# Side-chain preferences of a minibinder for a molybdopterin synthase subunit

The target is the sulfur carrier subunit of molybdopterin synthase from Companilactobacillus: MRIKLFSVLAEKIGPTIELDLPETFTAQNILERIKSLHPDYEDVLDQSLVAVNEEYTNDEKISLESVDEIAIIPPVSGG

The starting design is an 82-residue minibinder: MSAGERPRQRRRVVELYLEALETLNELVAGGDLDVSEMEAEDLDEPAALRRFLSRQIEEFKDSPNPAKREAARFFERLLRQV

Folding the sequences together gives this model.
């Protein structure tokens, strides 16, 4: 599953990342997998928002079958 | 972040934010924009999107950088859809 990245994540990791996602998952599952691959960005990822099919999601279980697009939006930072 | 809900009626707003963020990403990749100048704000409200787009337009429209001026024109078109 291709996931779009923005801001510092896009600069440091790339504009997209490929993840193998299970049949059902949550936004936290996505963030945990990215943190596993890129532990240096744990703080940024912990503050990032997840949009699935252009809707913000947090704790809801999502069916992989229903997914068109996933985006990770890092926070606004003063530093 | 104030996004504790699933704003289905706000799907169009999130779509427009993502289009704007993709444009900003291209400016970063091309070296035209510093990452520190990119911001993501609360995307669940049209007023937040209007403020975000208005700020980017004002910052870029008179820039000596032609890529930023083109981005400002694109953001003006998005703003009309909000």
């Amino acid at each position: 599953m291709r996931i779009k990245l923005f801001s510092v994540l896009a600069e440091k990791i790339g504009p997209t990342i490929e993840l193998d996602l299970p049949e059902t998952f949550t936004a936290q599952n996505i963030l945990e997998r990215i943190k596993s691959l890129h532990p240096d960005y744990e703080d940024v990822l912990d503050q990032s928002l997840v949009a699935v099919n252009e809707e913000y999601t947090n704790d809801e279980k999502i069916s992989l079958e229903s997914v068109d697009e996933i985006a990770i939006i890092p926070p606004v930072s003063g530093g | 972040m104030s996004a504790g809900e699933r704003p289905r009626q706000r799907r169009r707003v999130v779509e427009l934010y993502l289009e704007a963020l993709e444009t900003l990403n291209e400016l970063v990749a091309g070296g035209d924009l510093d990452v520190s100048e990119m911001e993501a704000e609360d995307l669940d409200e049209p007023a937040a999107l209007r403020r975000f787009l208005s700020r980017q337009i004002e910052e870029f429209k008179d820039s000596p950088n032609p890529a930023k001026r083109e981005a400002a024109r694109f953001f003006e078109r998005l703003l009309r859809q909000v």

The site combines a hydrophobic patch on the target (Phe6, Ala71, Ile73) with an acidic loop carrying Glu54 and Glu55. The binder's first helix lies across both, while a binder loop reaches target Ser7, Val8 and Glu11 and passes near Pro74 and Val76. All structures and binding changes described here are computed, not measured in the laboratory. Each trial is compared with the working design, the best variant up to that point.

## The periphery of the interface

In the first trial, arginine in place of Pro7 registers a fall in predicted affinity. The proline, early in the first helix, has no consistent contact with the target, and the variant cannot be placed reliably, so the contacts offer no explanation.

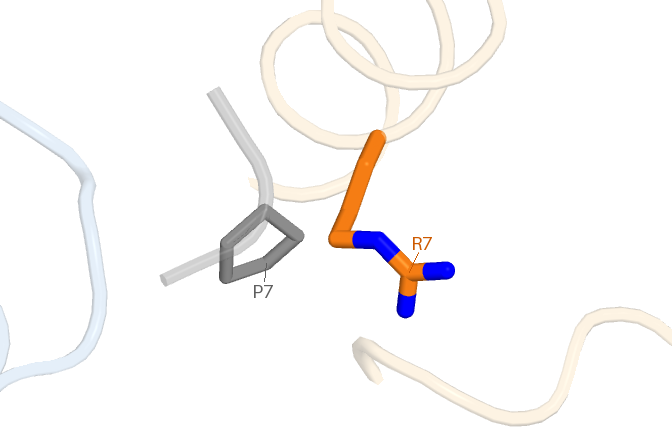
Arginine (orange) in place of Pro7 (gray), overlaid on the earlier pose, with no target residue (blue in other close-ups) near enough to draw. Only one of the repeated predictions is pictured each time, with dashes for its possible hydrogen bonds; the text counts only contacts that most of the models share.

Isoleucine in place of Glu41 probably leaves the binder holding the target less tightly, according to the prediction. This loop glutamate only grazes target Tyr56 and Val76, and with isoleucine the binding geometry becomes uncertain. A largely exposed position may suit a polar side chain better.

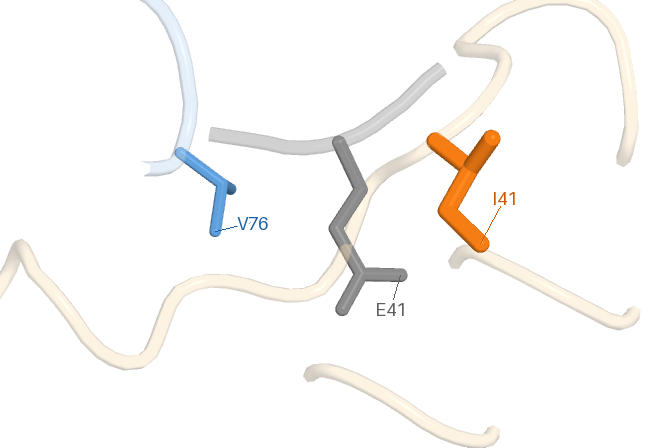
Isoleucine in place of Glu41, overlaid on the earlier pose beside target Val76.

Introducing leucine in place of Ala40 lowers the binder's predicted affinity. The alanine, in the same loop, lightly brushes target Ile73, Pro74 and Val76. The leucine variant has no well-defined placement, perhaps because there is little room for a larger group.

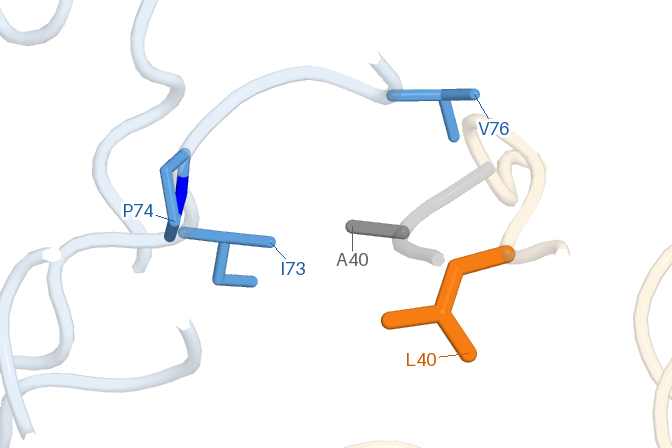
Leucine in place of Ala40, overlaid on the earlier pose beside target Ile73, Pro74 and Val76.

With proline in place of Asp34, computed affinity goes down. The aspartate makes no lasting target contact, yet the variant docks ambiguously. Proline restricts the backbone and may disturb the shape of the loop. The starting sequence remains the working design.

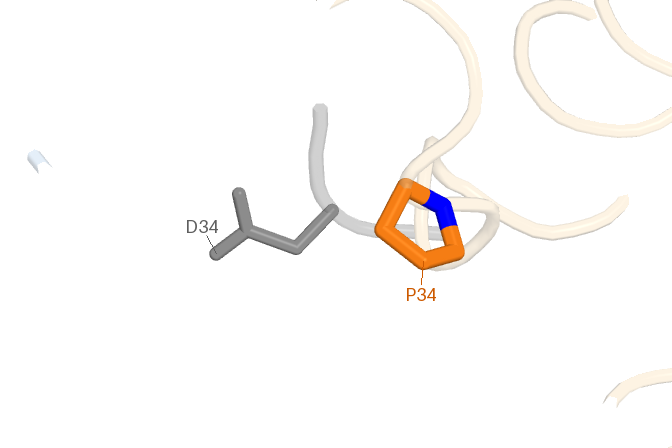
Proline in place of Asp34, overlaid on the earlier pose, with no target residue close enough to show.

## The first helix and the loop that follows

Arginine in place of Arg11's helical neighbor Glu15 is expected to leave the binder binding more tightly. The glutamate rests against target Glu54, bringing like charges together. Arginine keeps that contact with the opposite charge, so relief of repulsion is a plausible cause, although no salt bridge appears. Binder Leu18 loses its contact with target Glu54. The mutation is carried forward.

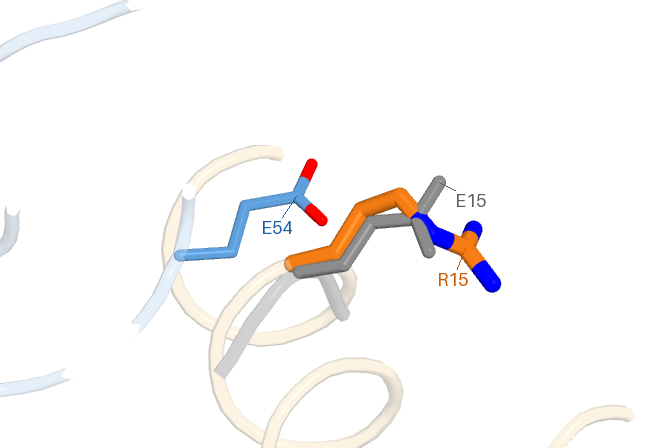
Arginine in place of Glu15, beside target Glu54.

Introducing asparagine in place of Val35 reduces modelled affinity. In the binder's loop, valine lies against target Ser7 and Glu11, whereas asparagine offers only a hydrogen bond to Glu11. Such a bond competes with water and apparently does not repay the lost packing.

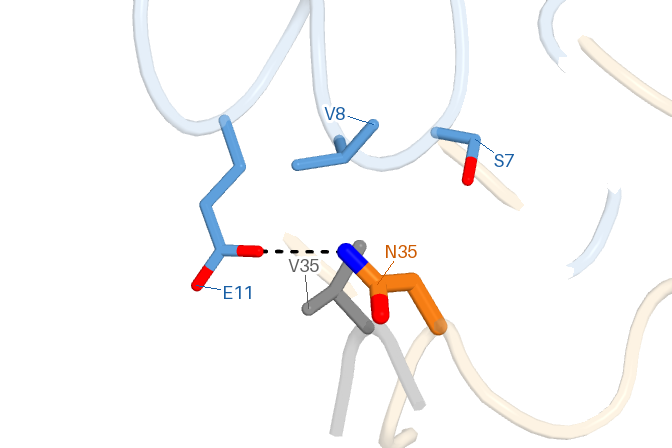
Asparagine in place of Val35, with target Ser7, Val8 and Glu11.

Tyrosine in place of Met38 also registers a decline in predicted affinity. Both side chains reach from the loop to target Ser7, so the contacts do not account for the difference. The rigid ring may simply adapt less well than flexible methionine.

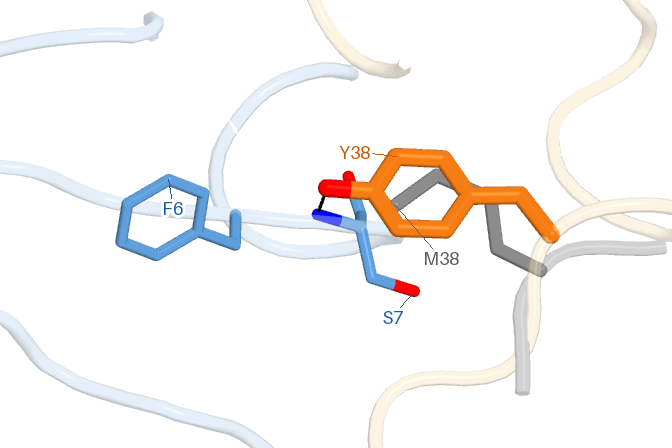
Tyrosine in place of Met38, near target Phe6 and Ser7.

Tyrosine in place of Leu18 is predicted to leave the binder bound far less tightly. From the first helix, leucine fits against target Phe6, Ala71 and Ile73, and with tyrosine no reliable arrangement of the complex emerges. A bulkier ring with a polar tip seems ill suited to this hydrophobic patch.

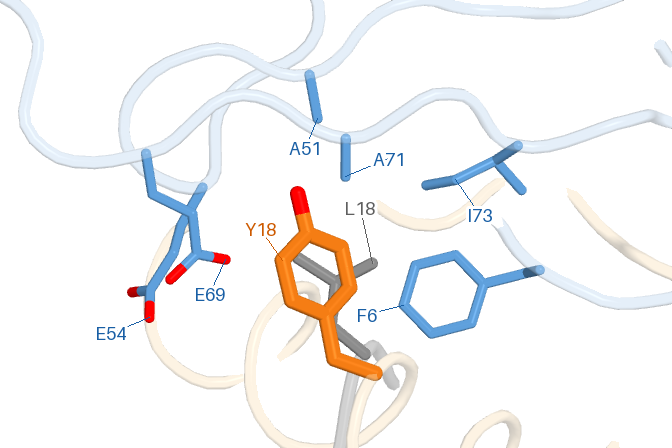
Tyrosine in place of Leu18, among target residues including Phe6, Ala71 and Ile73.

Introducing arginine in place of Asp42 raises predicted affinity. The short aspartate in the loop touches target Leu49, while arginine reaches Tyr56 as well. Its long chain and flat guanidinium group are well suited to lying against an aromatic ring, which may explain the gain. Arg42 joins Arg15 in the working design.

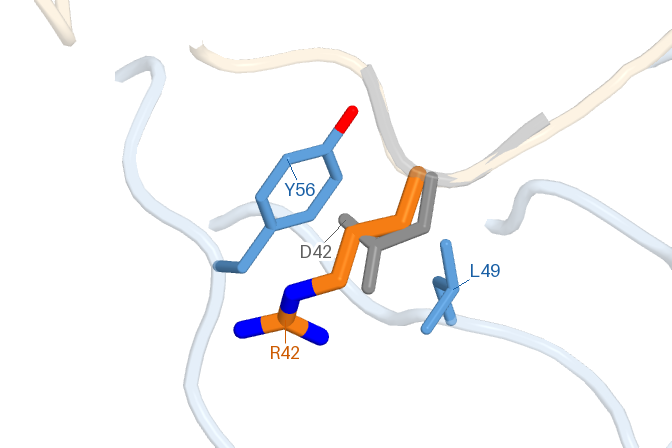
Arginine in place of Asp42, with target Leu49 and Tyr56.

Tried on this new background, asparagine in place of Val35 sends computed affinity sharply down. Valine here contacts target Ser7, Val8 and Glu11. Asparagine retains Ser7 and hydrogen-bonds to Glu11 but gives up Val8, and a salt bridge between binder Arg11 and target Glu55 also disappears. Both trials at this position suggest that nonpolar packing is worth more than the hydrogen bond.

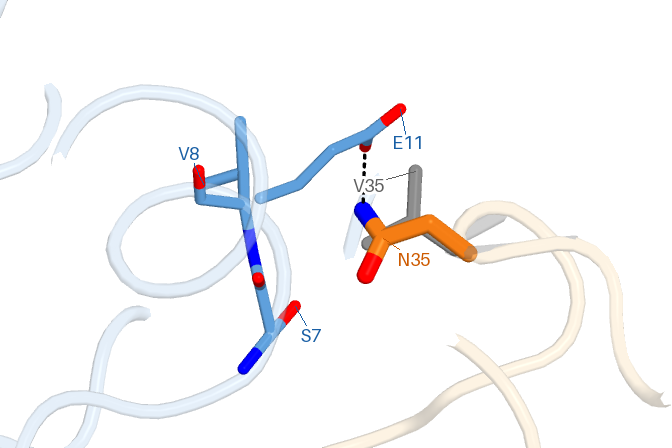
Asparagine in place of Val35, beside target Ser7, Val8 and Glu11.

## Along the first helix

Arginine in place of Pro7, now tested alongside Arg15 and Arg42, is expected to make the binder hold more tightly. Where proline has no regular partner, arginine lies against target Glu55 and forms a salt bridge with it. Binder Arg11 shifts its own bridge from target Glu55 to Glu54 and gains a hydrogen bond to the backbone of Asn53. The same mutation was unfavorable in the starting design, so its value appears to depend on the intervening changes. Arg7 is kept.

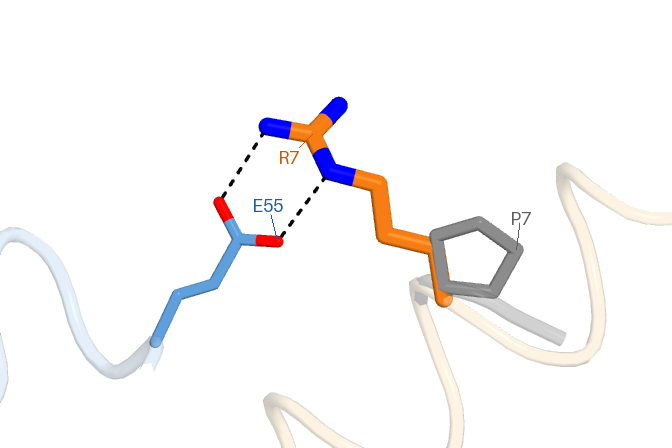
Arginine in place of Pro7, beside target Glu55.

Introducing asparagine in place of Val14 greatly lowers predicted affinity. Valine nestles against target Glu54 and Tyr56, and the variant cannot be positioned with confidence. Asparagine is more polar and a poor helix former, and either property could contribute.

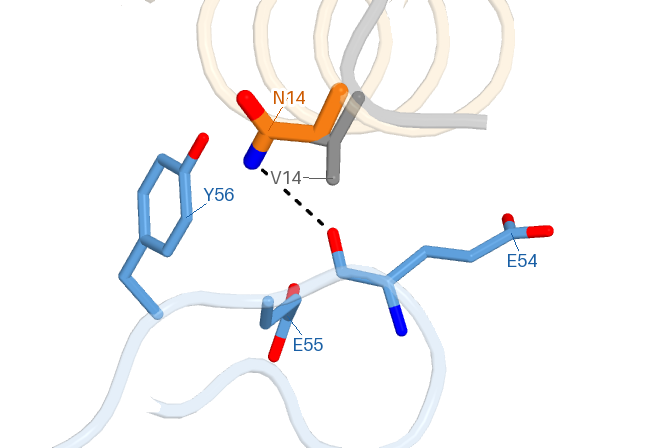
Asparagine in place of Val14, with target Glu54, Glu55 and Tyr56.

Phenylalanine in place of Val28 registers a large drop in modelled affinity. Valine only skims target Glu11, whereas phenylalanine presses against it. Setting a hydrophobic ring beside a carboxylate may cost that group its hydration, though this contact alone hardly explains the size of the loss.

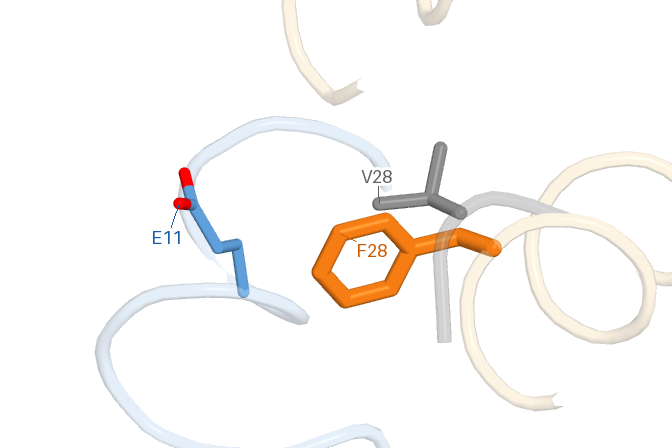
Phenylalanine in place of Val28, beside target Glu11.

## The target's proline pair and acidic loop

Lysine in place of Ala40 probably leaves the binder less tightly bound, as computed. Alanine makes only glancing contact with the target from Ile73 to Val76. Lysine lies along target Ser7, Pro74, Pro75 and Val76 and hydrogen-bonds to the Pro75 backbone. As with leucine, the cost of accommodating a larger side chain may outweigh what it adds.

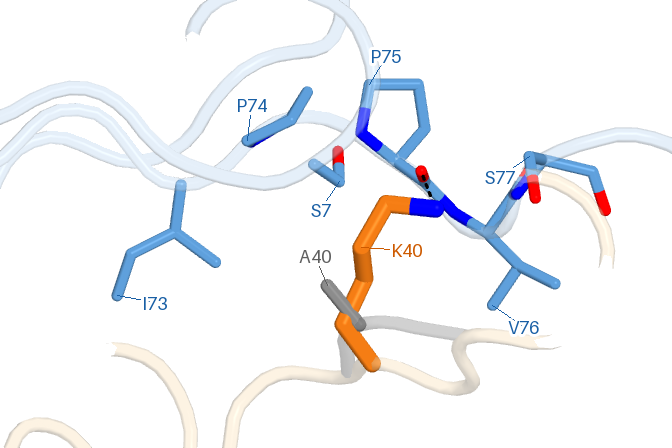
Lysine in place of Ala40, with target Ser7 and the stretch from Ile73 to Ser77.

Introducing threonine in place of Ala40 increases predicted affinity. Threonine turns alanine's marginal contacts into packing against target Ile73 and a hydrogen bond to the backbone of Pro74. With a methyl and a hydroxyl close to its own backbone, it seems able to serve both without crowding the loop. Thr40 enters the working design.

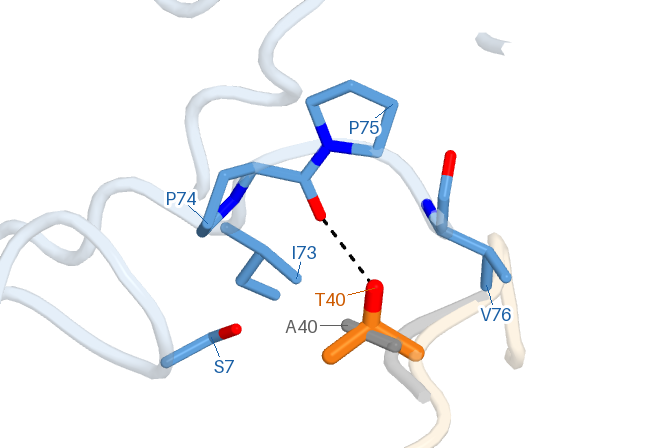
Threonine in place of Ala40, with target Ser7 and the stretch from Ile73 to Val76.

With methionine in place of Arg11, computed affinity stays about level. Methionine preserves the helix's packing against target Glu54 and Glu55 but loses the salt bridge to Glu54 and the hydrogen bond to the Asn53 backbone. Packing may therefore be this position's main contribution. The working design retains arginine.

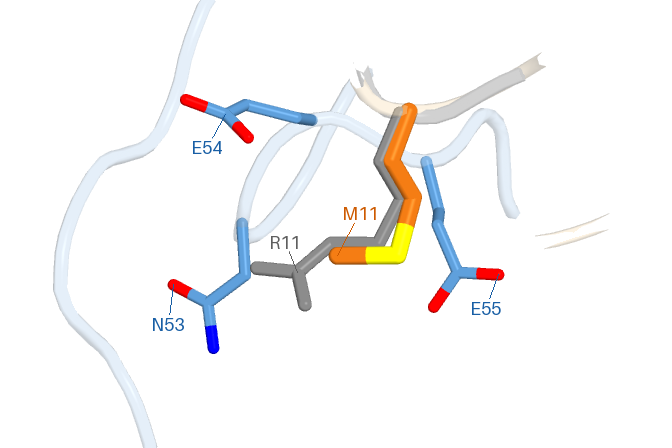
Methionine in place of Arg11, with target Asn53, Glu54 and Glu55.

Tyrosine in place of Thr40 is predicted to leave binding much weaker. The ring contacts target Phe6, Ser7, Ile73 and Pro74, and a hydrogen bond to the Ser7 backbone replaces the one to Pro74. Despite its wider reach, so bulky a residue may strain the fit of the binder's loop.

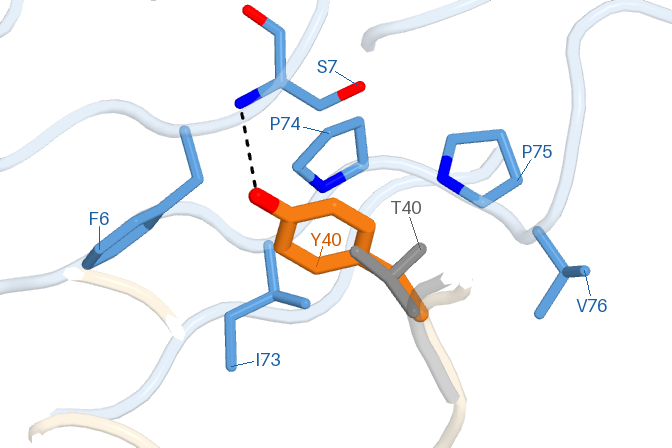
Tyrosine in place of Thr40, with target Phe6, Ser7 and the stretch from Ile73 to Val76.

Introducing arginine in place of Thr40 steeply lowers predicted affinity. Arginine hydrogen-bonds to the target backbone at Pro74 and Pro75 and lies against both prolines, Ser7 and Val76, but loses threonine's contact with Ile73. Together with leucine, lysine and tyrosine, it points to a size limit that added contacts do not overcome.

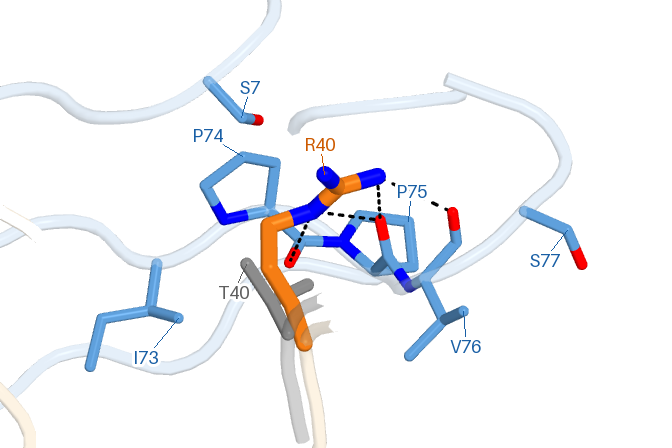
Arginine in place of Thr40, with target Ser7 and the stretch from Ile73 to Ser77.

## The interface as a whole

The best design has arginine in place of Pro7, Glu15 and Asp42, and threonine in place of Ala40. Its interface is modelled with confidence, and it is predicted to bind far better than the starting design.

Its sequence is: MSAGERRRQRRRVVRLYLEALETLNELVAGGDLDVSEMETERLDEPAALRRFLSRQIEEFKDSPNPAKREAARFFERLLRQV

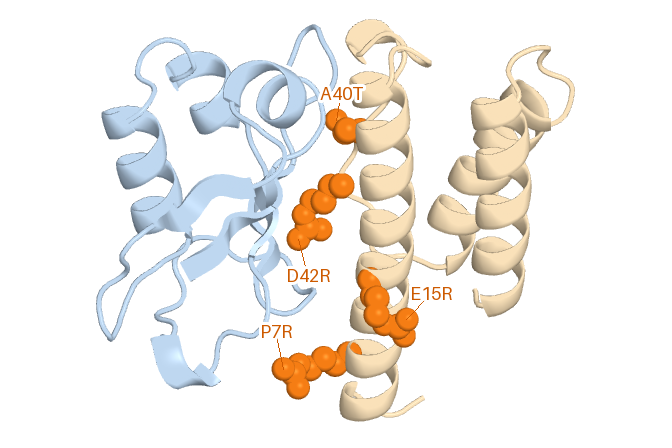
The final complex, with the target in pale blue, the binder in pale orange and the side chains that differ from the start as orange spheres.

The predictions favor a helix that presents aliphatic side chains to the target, with binder Leu18 on the patch of Phe6, Ala71 and Ile73, and binder Val14 against target Glu54 and Tyr56. Binder Leu21, Glu22 and Asn25, which are untested, respectively extend the hydrophobic contact, pair with target Lys4 and hydrogen-bond to the target backbone at Leu5 and Ser7. Opposite the target's acidic loop, arginine is favored at position 15, and at position 7 once Arg15 and Arg42 are present, while position 11 accepts either arginine or methionine.

In the binder's loop, the predictions prefer valine at 35, methionine at 38, a compact hydrogen-bonding threonine at 40, and arginine at 42 to reach target Leu49 and Tyr56. They disfavor a negative charge at 15, asparagine at 14 or 35, aromatic rings at 18, 28 or 38, and large side chains at 40. On the starting background, they also disfavor proline at 34 and isoleucine at 41. Across the site, matching size and chemistry appears to count for more than enlarging the contact.